The target was a cyclic nucleotide-binding domain-containing protein from unclassified Elusimicrobiota.

Target sequence: MKLFSLLHRLYDEEILCKLTFLKGISLFDGIKKRHLIHVLESLQERTYLKGETIFTQGDIGRALFIVFSGKIALARVDQATQKSEVIAEVNQGEFFGEMALLEEMPRTATAYALEDTKVFMLFKIKLESLLFARPTIGVNIAAQLAKILSARLRAMIEKPAETR

Starting minibinder sequence: SSKIERNLEILIRLLDKRIQILKDDGDDEAGIEELRAYKREAEDFKRDFRDDGDDDDETERRIFRLIFKALRKVLRLLQ

Computed backbone of the complex, before any changes:
């Protein structure tokens, strides 16, 4: 077997693994697997060690994060007590920070790795470039963001106004 | 295609939910009317797309821009 042929085959297998992973992510629901290569090309990979901070509450959010492996904690500092509280954990196959895709705004929580974690990052500017070039992908992602906002609005309707 | 129509239906349902919340909270008439304008535009796209099935890139970019503008407005109203 030629060295270049082996390297090409290993590269193809890694890409197929990542495409299979992305196919299971709800944000990309409705995008055919053969088109997910364009999403993958728009993603940046990064590894965080256990305890490492991904972003801090109050930072301007410019990217969404998808957990490929590991686990992330989201924590919020109560401004009155200055105490930090874990408000959510983000597991493999889940994502967080998605509202930064719509609007650059302050992060409402600090994100840090609970264990060694690998993420895919989708920057808002990369998403915009992808959506311009491939508008069908763009409409599908926007529809999934609409579902997320709709679920948040439903939760507000079912709760007393003072808890919003 | 049915995919585009489904995505526009998702947006319309979101807009209706947000309009309902604004009405229940003692209303923001300007915000409600802006959301209704987005809803009308989405219904127009849904009708026109169903008639012809026009999937050209320019039409899909217009639909994308509508959805993103509406989502940003909904998000800003949540703040």
């Amino acid at each position: 077997m030629k060295l270049f042929s082996l390297l090409h085959r290993l590269y193809d297998e890694e890409i197929l693994c990542k495409l299979t992973f992305l196919k299971g992510i709800s944000l990309f629901d409705g995008i055919k697997k053969r088109h997910l290569i364009h999403v993958l090309e728009s993603l940046q990979e990064r590894t965080y060690l256990k305890g490492e901070t991904i972003f801090t509450q109050g930072d301007i959010g410019r990217a969404l994060f998808i957990v490929f492996s590991g686990k992330i904690a989201l924590a919020r500092v109560d401004q009155a007590t200055q105490k930090s509280e874990v408000i959510a954990e983000v597991n493999q196959g889940e994502f967080f920070g998605e509202m930064a895709l719509l609007e650059e705004m302050p992060r409402t929580a600090t994100a840090y790795a609970l264990e060694d974690t690998k993420v895919f990052m989708l920057f808002k500017i990369k998403l915009e470039s992808l959506l311009f070039a491939r508008p069908t992908i763009g409409v599908n992602i926007a529809a999934q963001l609409a579902k997320i906002l709709s679920a948040r609005l439903r939760a507000m309707i079912e709760k007393p106004a003072e808890t919003r | 295609s049915s995919k585009i129509e489904r995505n526009l239906e998702i947006l319309i349902r979101l807009l209706d939910k947000r309009i309902q919340i604004l009405k229940d909270d003692g209303d923001d008439e300007a915000g409600i009317e802006e959301l209704r304008a987005y809803k009308r535009e989405a219904e127009d796209f849904k009708r026109d797309f169903r008639d012809d099935g026009d999937d050209d890139d320019e039409t899909e970019r217009r639909i994308f821009r509508l959805i993103f503008k509406a989502l940003r407005k909904v998000l800003r109203l949540l703040q």

All structures and changes in binding were predicted by computation, and none was checked by measurement.

## Design 1: Position 14

According to the prediction, p.Leu14Lys made the binder far worse at holding the target than the starting design, which remained the reference (the best design so far). In the binder's first helix, Leu14 had rested against target Ala146, Leu149, Ser150 and Leu153. With lysine, no reliable complex emerged. This largely nonpolar patch probably suited leucine's shape and offered little to offset burying a charge.

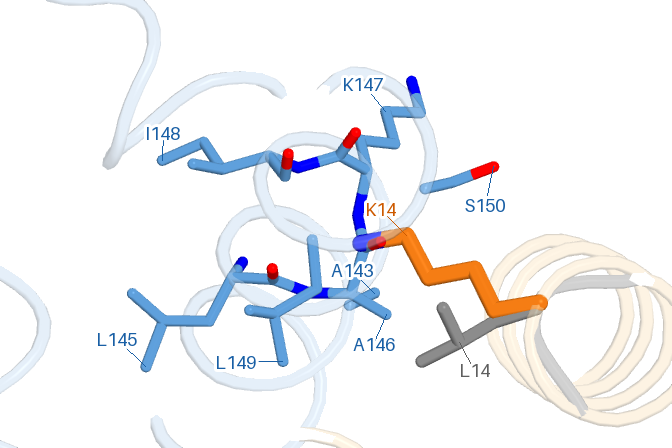
The p.Leu14Lys replacement is overlaid on the reference pose, with the old side chain gray, the new one orange and target residues, including Ala146, Leu149 and Ser150, blue. The close-ups each come from a single predicted structure, whose polar contacts are dashed; the description keeps to bonds found in a majority of the models.

## Design 2: Positions 10, 60 and 71

The combination p.Ile10Lys + p.Glu60Asp + p.Leu71Phe yielded a binder predicted to grip far less firmly than the reference, and was discarded. Binder Ile10 had lain against target Ala146 and Lys147, binder Glu60 had hydrogen-bonded to target Thr136, and binder Leu71 had nestled among target Leu102, Ala142, Leu145, Ala146 and Leu149. The new contacts were uncertain. Added charge, a shorter acid or a bulky ring could each have been responsible.

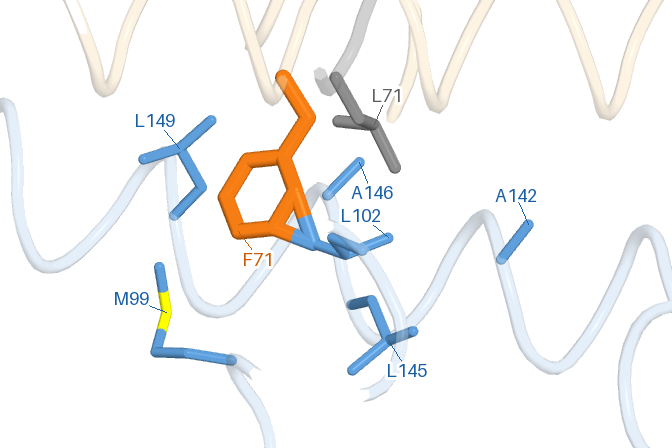
The p.Leu71Phe replacement is shown with target Met99, Leu102, Ala142, Leu145, Ala146 and Leu149.

## Design 3: Position 68

The replacement p.Phe68Leu likely left predicted complex formation about unaffected, so the reference stood. In the binder's third helix, Phe68 had contacted target Leu102, Leu131, Ala142 and Leu145, whereas leucine only grazed target Leu102. New contacts elsewhere may have compensated: binder Ile4 met target Val139, binder Phe64 reached target Ala142, and binder Lys17 hydrogen-bonded to target Ser150.

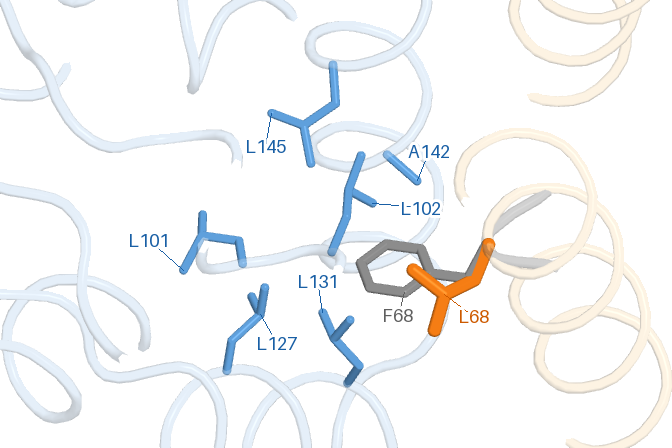
The p.Phe68Leu replacement is shown with target residues including Leu102, Leu131, Ala142 and Leu145.

## Design 4: Positions 14, 61 and 72

In the prediction, p.Leu14Ile + p.Arg61Tyr + p.Arg72Phe made the binder much worse at holding the target, and the set was dropped. Besides altering binder Leu14, it removed well-connected arginines. Binder Arg61 had touched target Phe132 and Pro135 and hydrogen-bonded to the former's backbone. Binder Arg72 had hydrogen-bonded to the backbone of target Leu102 and formed a salt bridge with target Glu128. The variant could not be placed reliably, and this design alone could not apportion the loss.

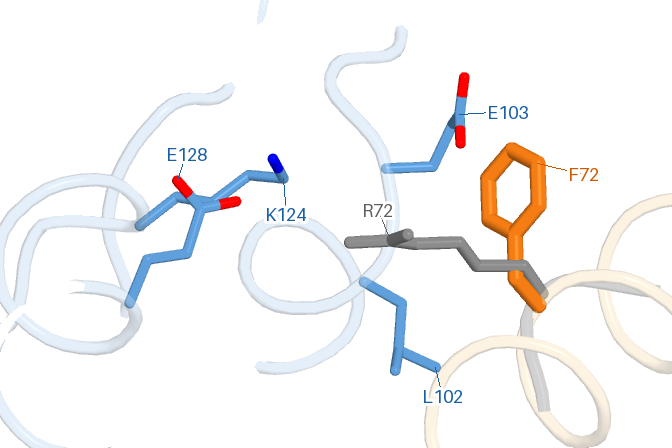
The p.Arg72Phe replacement is overlaid on the reference pose beside target Leu102, Glu103, Lys124 and Glu128.

## Design 5: Position 71

With p.Leu71Arg, the binder was expected to grip far less firmly than the reference, so leucine stayed. Binder Leu71 had been surrounded by the target's leucines and alanines, and no dependable arrangement was found with arginine. A long, charged side chain was probably difficult to accommodate in that hydrophobic hollow.

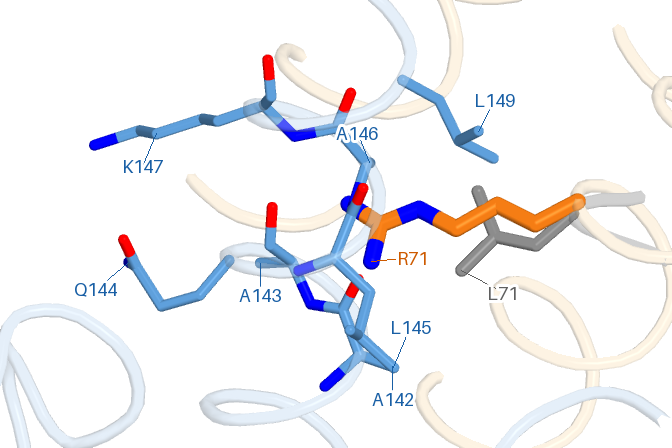
The p.Leu71Arg replacement is overlaid on the reference pose near target Ala142, Leu145, Ala146 and Leu149.

## Design 6: Position 14

On its own, p.Leu14Ile was predicted to strongly disfavor complex formation, and was not kept. The packing of binder Leu14 against target Ala146, Leu149, Ser150 and Leu153 gave way to an uncertain pose. Isoleucine is similarly hydrophobic but branches closer to the backbone, which suggested that shape mattered here as well as polarity. This replacement could have sufficed for the loss in design 4, leaving the effects of the arginine replacements unknown.

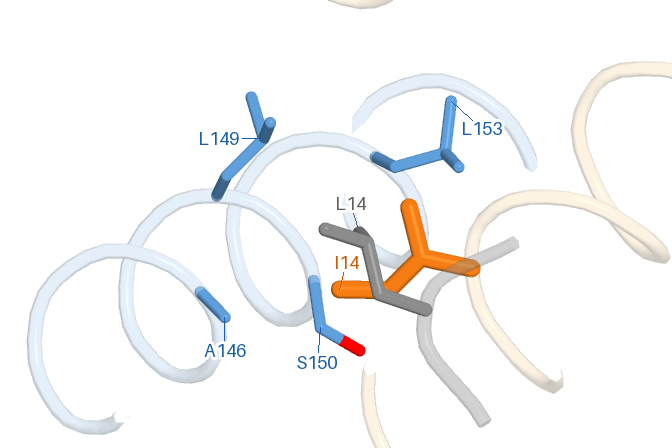
The p.Leu14Ile replacement is shown with target Ala146, Leu149, Ser150 and Leu153.

## Design 7: Position 78

According to the prediction, p.Leu78Met made the binder better at holding the target, and this design became the reference. Near the binder's C terminus, Leu78 had contacted target Leu153 and Met156. Methionine kept these partners and also reached target Arg152, although binder Leu14 lost touch with target Leu153. The longer, flexible side chain probably followed this end of the target helix more closely.

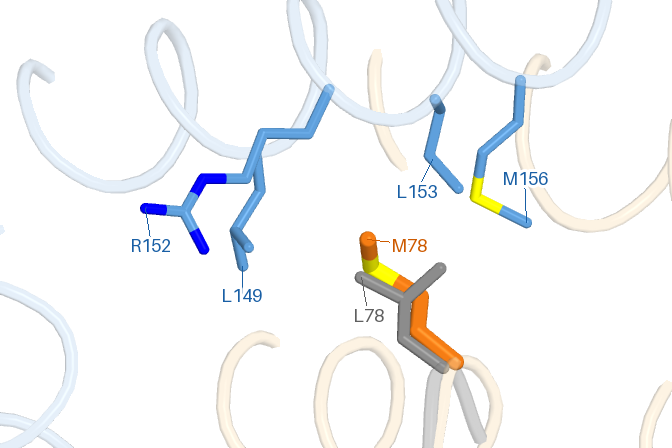
The p.Leu78Met replacement is shown with target Leu149, Arg152, Leu153 and Met156.

## Design 8: Position 7

The replacement p.Asn7Met yielded a far weaker predicted grip than that of the reference, and was rejected. Binder Asn7 had sat against target Val139 and Ala143 while hydrogen-bonding to target Asn140. Methionine gave no trustworthy pose. It could not supply the same hydrogen bond, and its extra length may have crowded a place where the helices ran close together.

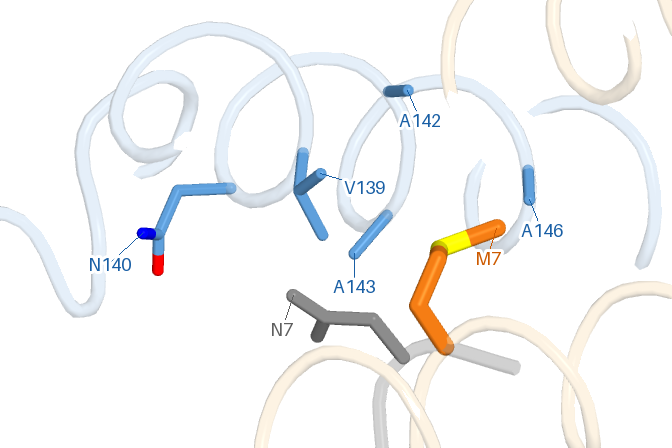
The p.Asn7Met replacement is shown with target Val139, Asn140, Ala142, Ala143 and Ala146.

## Design 9: Position 68

As modelled, p.Phe68Pro strongly disfavored complex formation, and the reference was retained. Binder Phe68 had rested on target Leu102, Ala142 and Leu145, but the proline variant had no well-defined placement. Since leucine had given up most of the ring's contacts at no evident cost, the likelier cause was the backbone: proline lacks an amide hydrogen and tends to disrupt a helix.

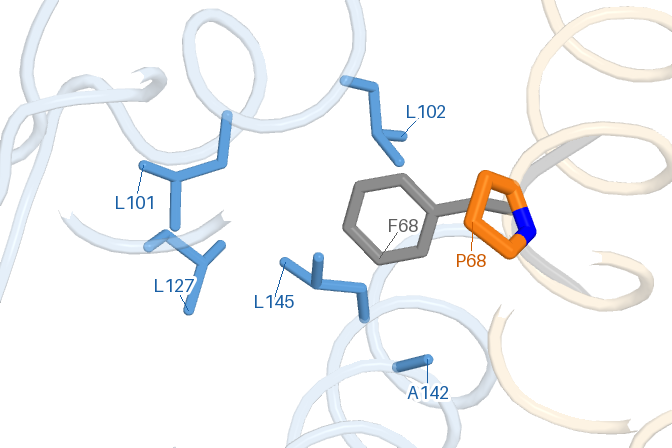
The p.Phe68Pro replacement is overlaid on the reference pose with target Leu101, Leu102, Leu127, Ala142 and Leu145.

## Design 10: Position 3

By the prediction, p.Lys3Leu made the binder neither appreciably better nor worse at holding the target, and it was not adopted. Binder Lys3 had hydrogen-bonded to the backbone of target Gly30, whereas leucine leaned on target Asn140. One peripheral interaction had apparently been traded for another of similar value.

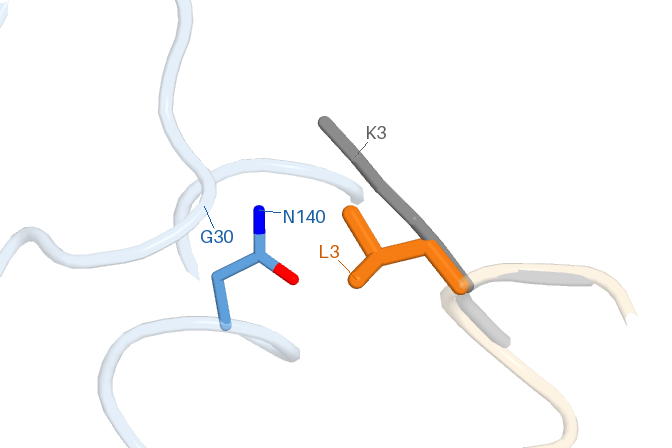
The p.Lys3Leu replacement is shown with target Gly30 and Asn140.

## Design 11: Position 3

The replacement p.Lys3Gln yielded a binder predicted to grip more firmly, and joined p.Leu78Met in the reference. Glutamine gave up the hydrogen bond to target Gly30 and only brushed target Asn140, so its own contacts did not explain the gain. Elsewhere, binder Ile10 gained contact with target Ala146, and binder Arg72 gained a salt bridge with target Glu128. The benefit may therefore have been indirect.

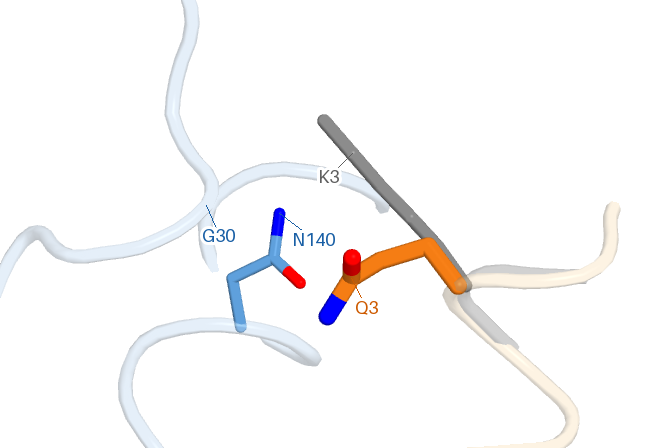
The p.Lys3Gln replacement is shown with target Gly30 and Asn140.

## Design 12: Position 67

The replacement p.Ile67Met was predicted to strongly favor complex formation, and was carried into the reference. Binder Ile67 had contacted only target Ala142, whereas methionine spread across target Val139, Ala142 and Ala143. These small side chains formed a shallow nonpolar surface, which a longer, unbranched residue probably covered more fully.

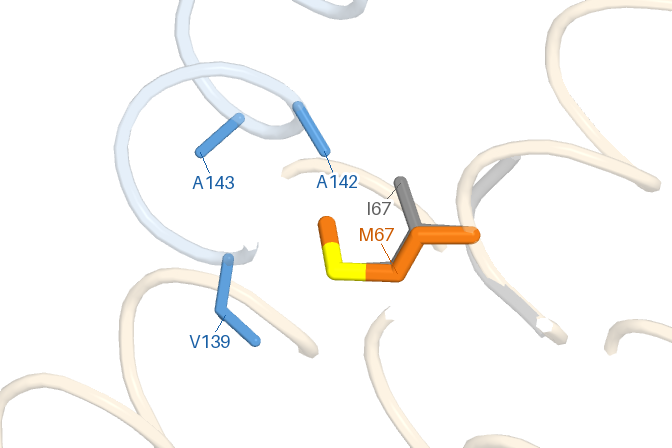
The p.Ile67Met replacement is shown with target Val139, Ala142 and Ala143.

## Design 13: Position 60

According to the prediction, p.Glu60Gln left the binder about as good at holding the target, and the reference was unchanged. Both residues lay against target Pro135 and Thr136. Glutamate had hydrogen-bonded to that threonine's side chain, while glutamine bonded to its backbone. The negative charge thus appeared dispensable.

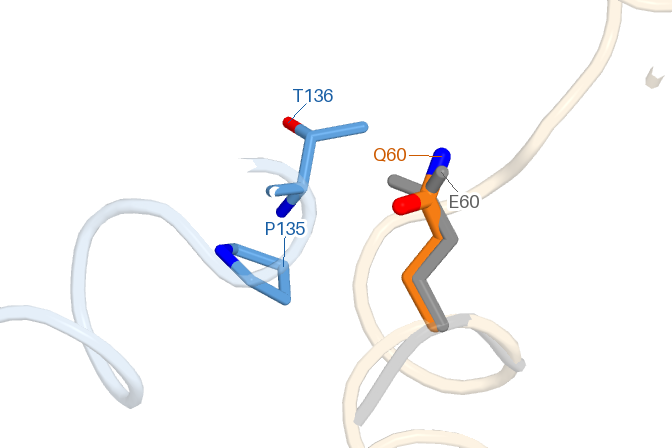
The p.Glu60Gln replacement is shown with target Pro135 and Thr136.

## Design 14: Position 57

With p.Asp57Glu, the binder was expected to grip about as firmly as the reference, so aspartate stayed. Either acid rested against target Pro135. The additional methylene found no new partner, which probably explained its lack of effect.

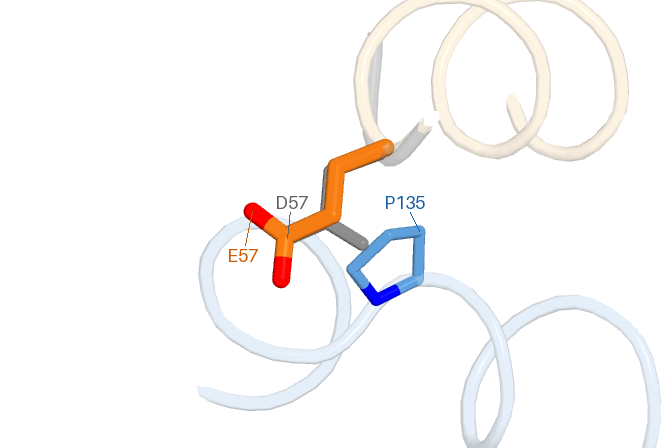
The p.Asp57Glu replacement is shown with target Pro135.

## Design 15: Position 60

The replacement p.Glu60Ile likely left modelled complex formation about unaffected, and this design did not displace the reference. Isoleucine maintained contact with target Pro135 but lost the packing and hydrogen bond with target Thr136. That bond seemed to contribute little, as is common where water can provide an alternative partner.

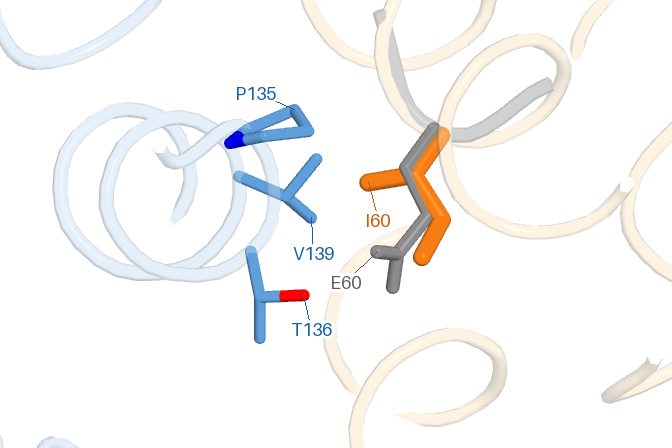
The p.Glu60Ile replacement is shown with target Pro135, Thr136 and Val139.

## Design 16: Positions 17, 60 and 64

In the prediction, p.Lys17Leu + p.Glu60Ile + p.Phe64Ala made the binder better at holding the target, and all three entered the reference. Binder Lys17 had touched target Leu153 while lying near the like charge of target Arg154. Leucine removed that pairing and settled against target Ser150 and Leu153. Binder Ile60 again contacted target Pro135 alone.

Binder Phe64 had lain on target Leu131 and Gly138, whereas alanine only skimmed the surface, and binder Phe68 now reached target Leu127. Relief of repulsion and repacking were both plausible explanations. Although p.Glu60Ile had been neutral alone, no single replacement could be credited.

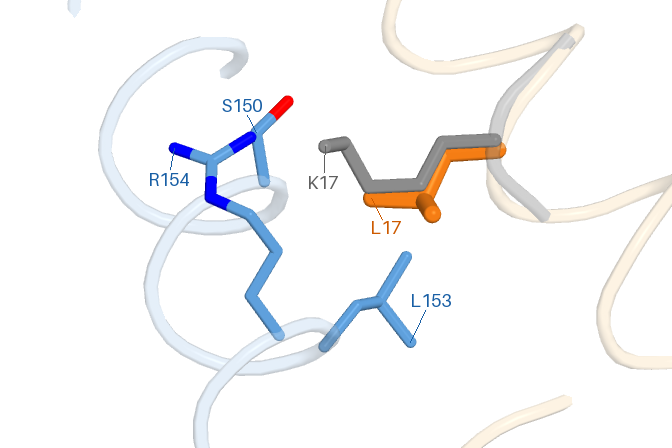
The p.Lys17Leu replacement is shown with target Ser150, Leu153 and Arg154.

## Design 17: Positions 7, 18 and 21

The combination p.Asn7Ser + p.Arg18Ala + p.Ile21Thr yielded a binder predicted to grip about as firmly as the reference, and was not kept. Serine lost the hydrogen bond to target Asn140 and made only glancing contacts. Binder Arg18 and Ile21 had both rested on target Leu153, the latter also on target Ile157, and their smaller successors scarcely reached these partners. Unless opposing effects cancelled, those interactions mattered little, which suggested that bulk had been the difficulty with p.Asn7Met.

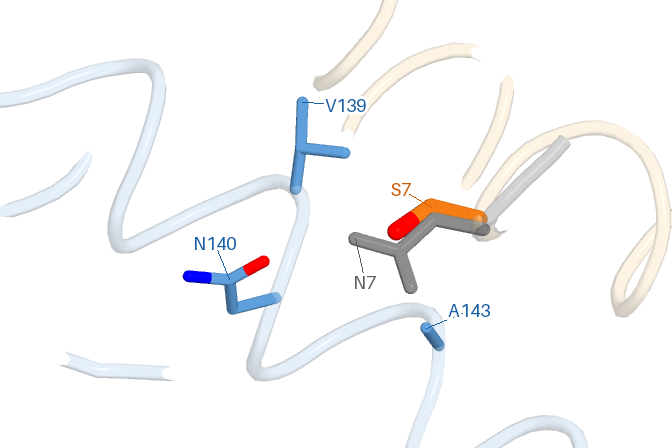
The p.Asn7Ser replacement is shown with target Val139, Asn140 and Ala143.

## What the predictions favored

Design 16 was the best overall and was predicted to bind far better than the start, with a confidently modelled interface. It carried p.Lys3Gln + p.Lys17Leu + p.Glu60Ile + p.Phe64Ala + p.Ile67Met + p.Leu78Met.

Final sequence: SSQIERNLEILIRLLDLRIQILKDDGDDEAGIEELRAYKREAEDFKRDFRDDGDDDDETIRRIARLMFKALRKVLRLMQ

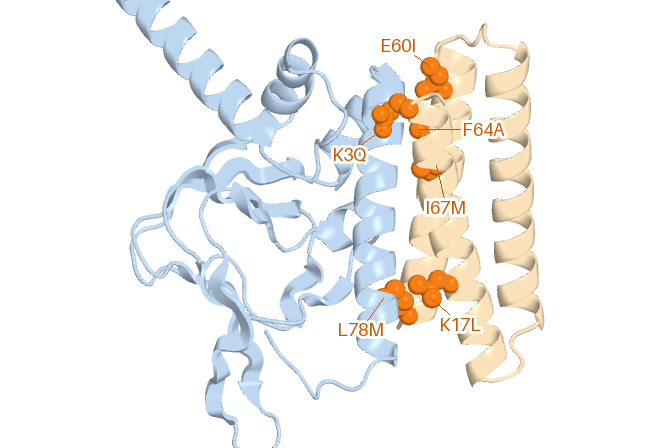
The whole final complex is shown with the target pale blue, the binder pale orange and the side chains that differ from the start as orange spheres.

The predictions favored a binder whose first and third helices laid well-fitting nonpolar side chains along the target's helical face from Val139 to Ile157 and around target Leu102. Binder Leu14 and Leu71 appeared central, with Phe68 and the untested Leu75 extending the packing. Methionine was preferred at binder positions 67 and 78, where it reached more target surface, with the larger gain at 67. Glutamine was favored at position 3, and leucine at 17 as part of a set with Ile60 and Ala64.

Binder positions 57 and 60 tolerated the single replacements tried, position 68 accepted leucine, and positions 7, 18 and 21 together accepted smaller residues. The predictions argued against positive charge at binder positions 14 and 71, the β-branched isoleucine at 14, a long side chain such as methionine at 7, and proline within the helix at 68.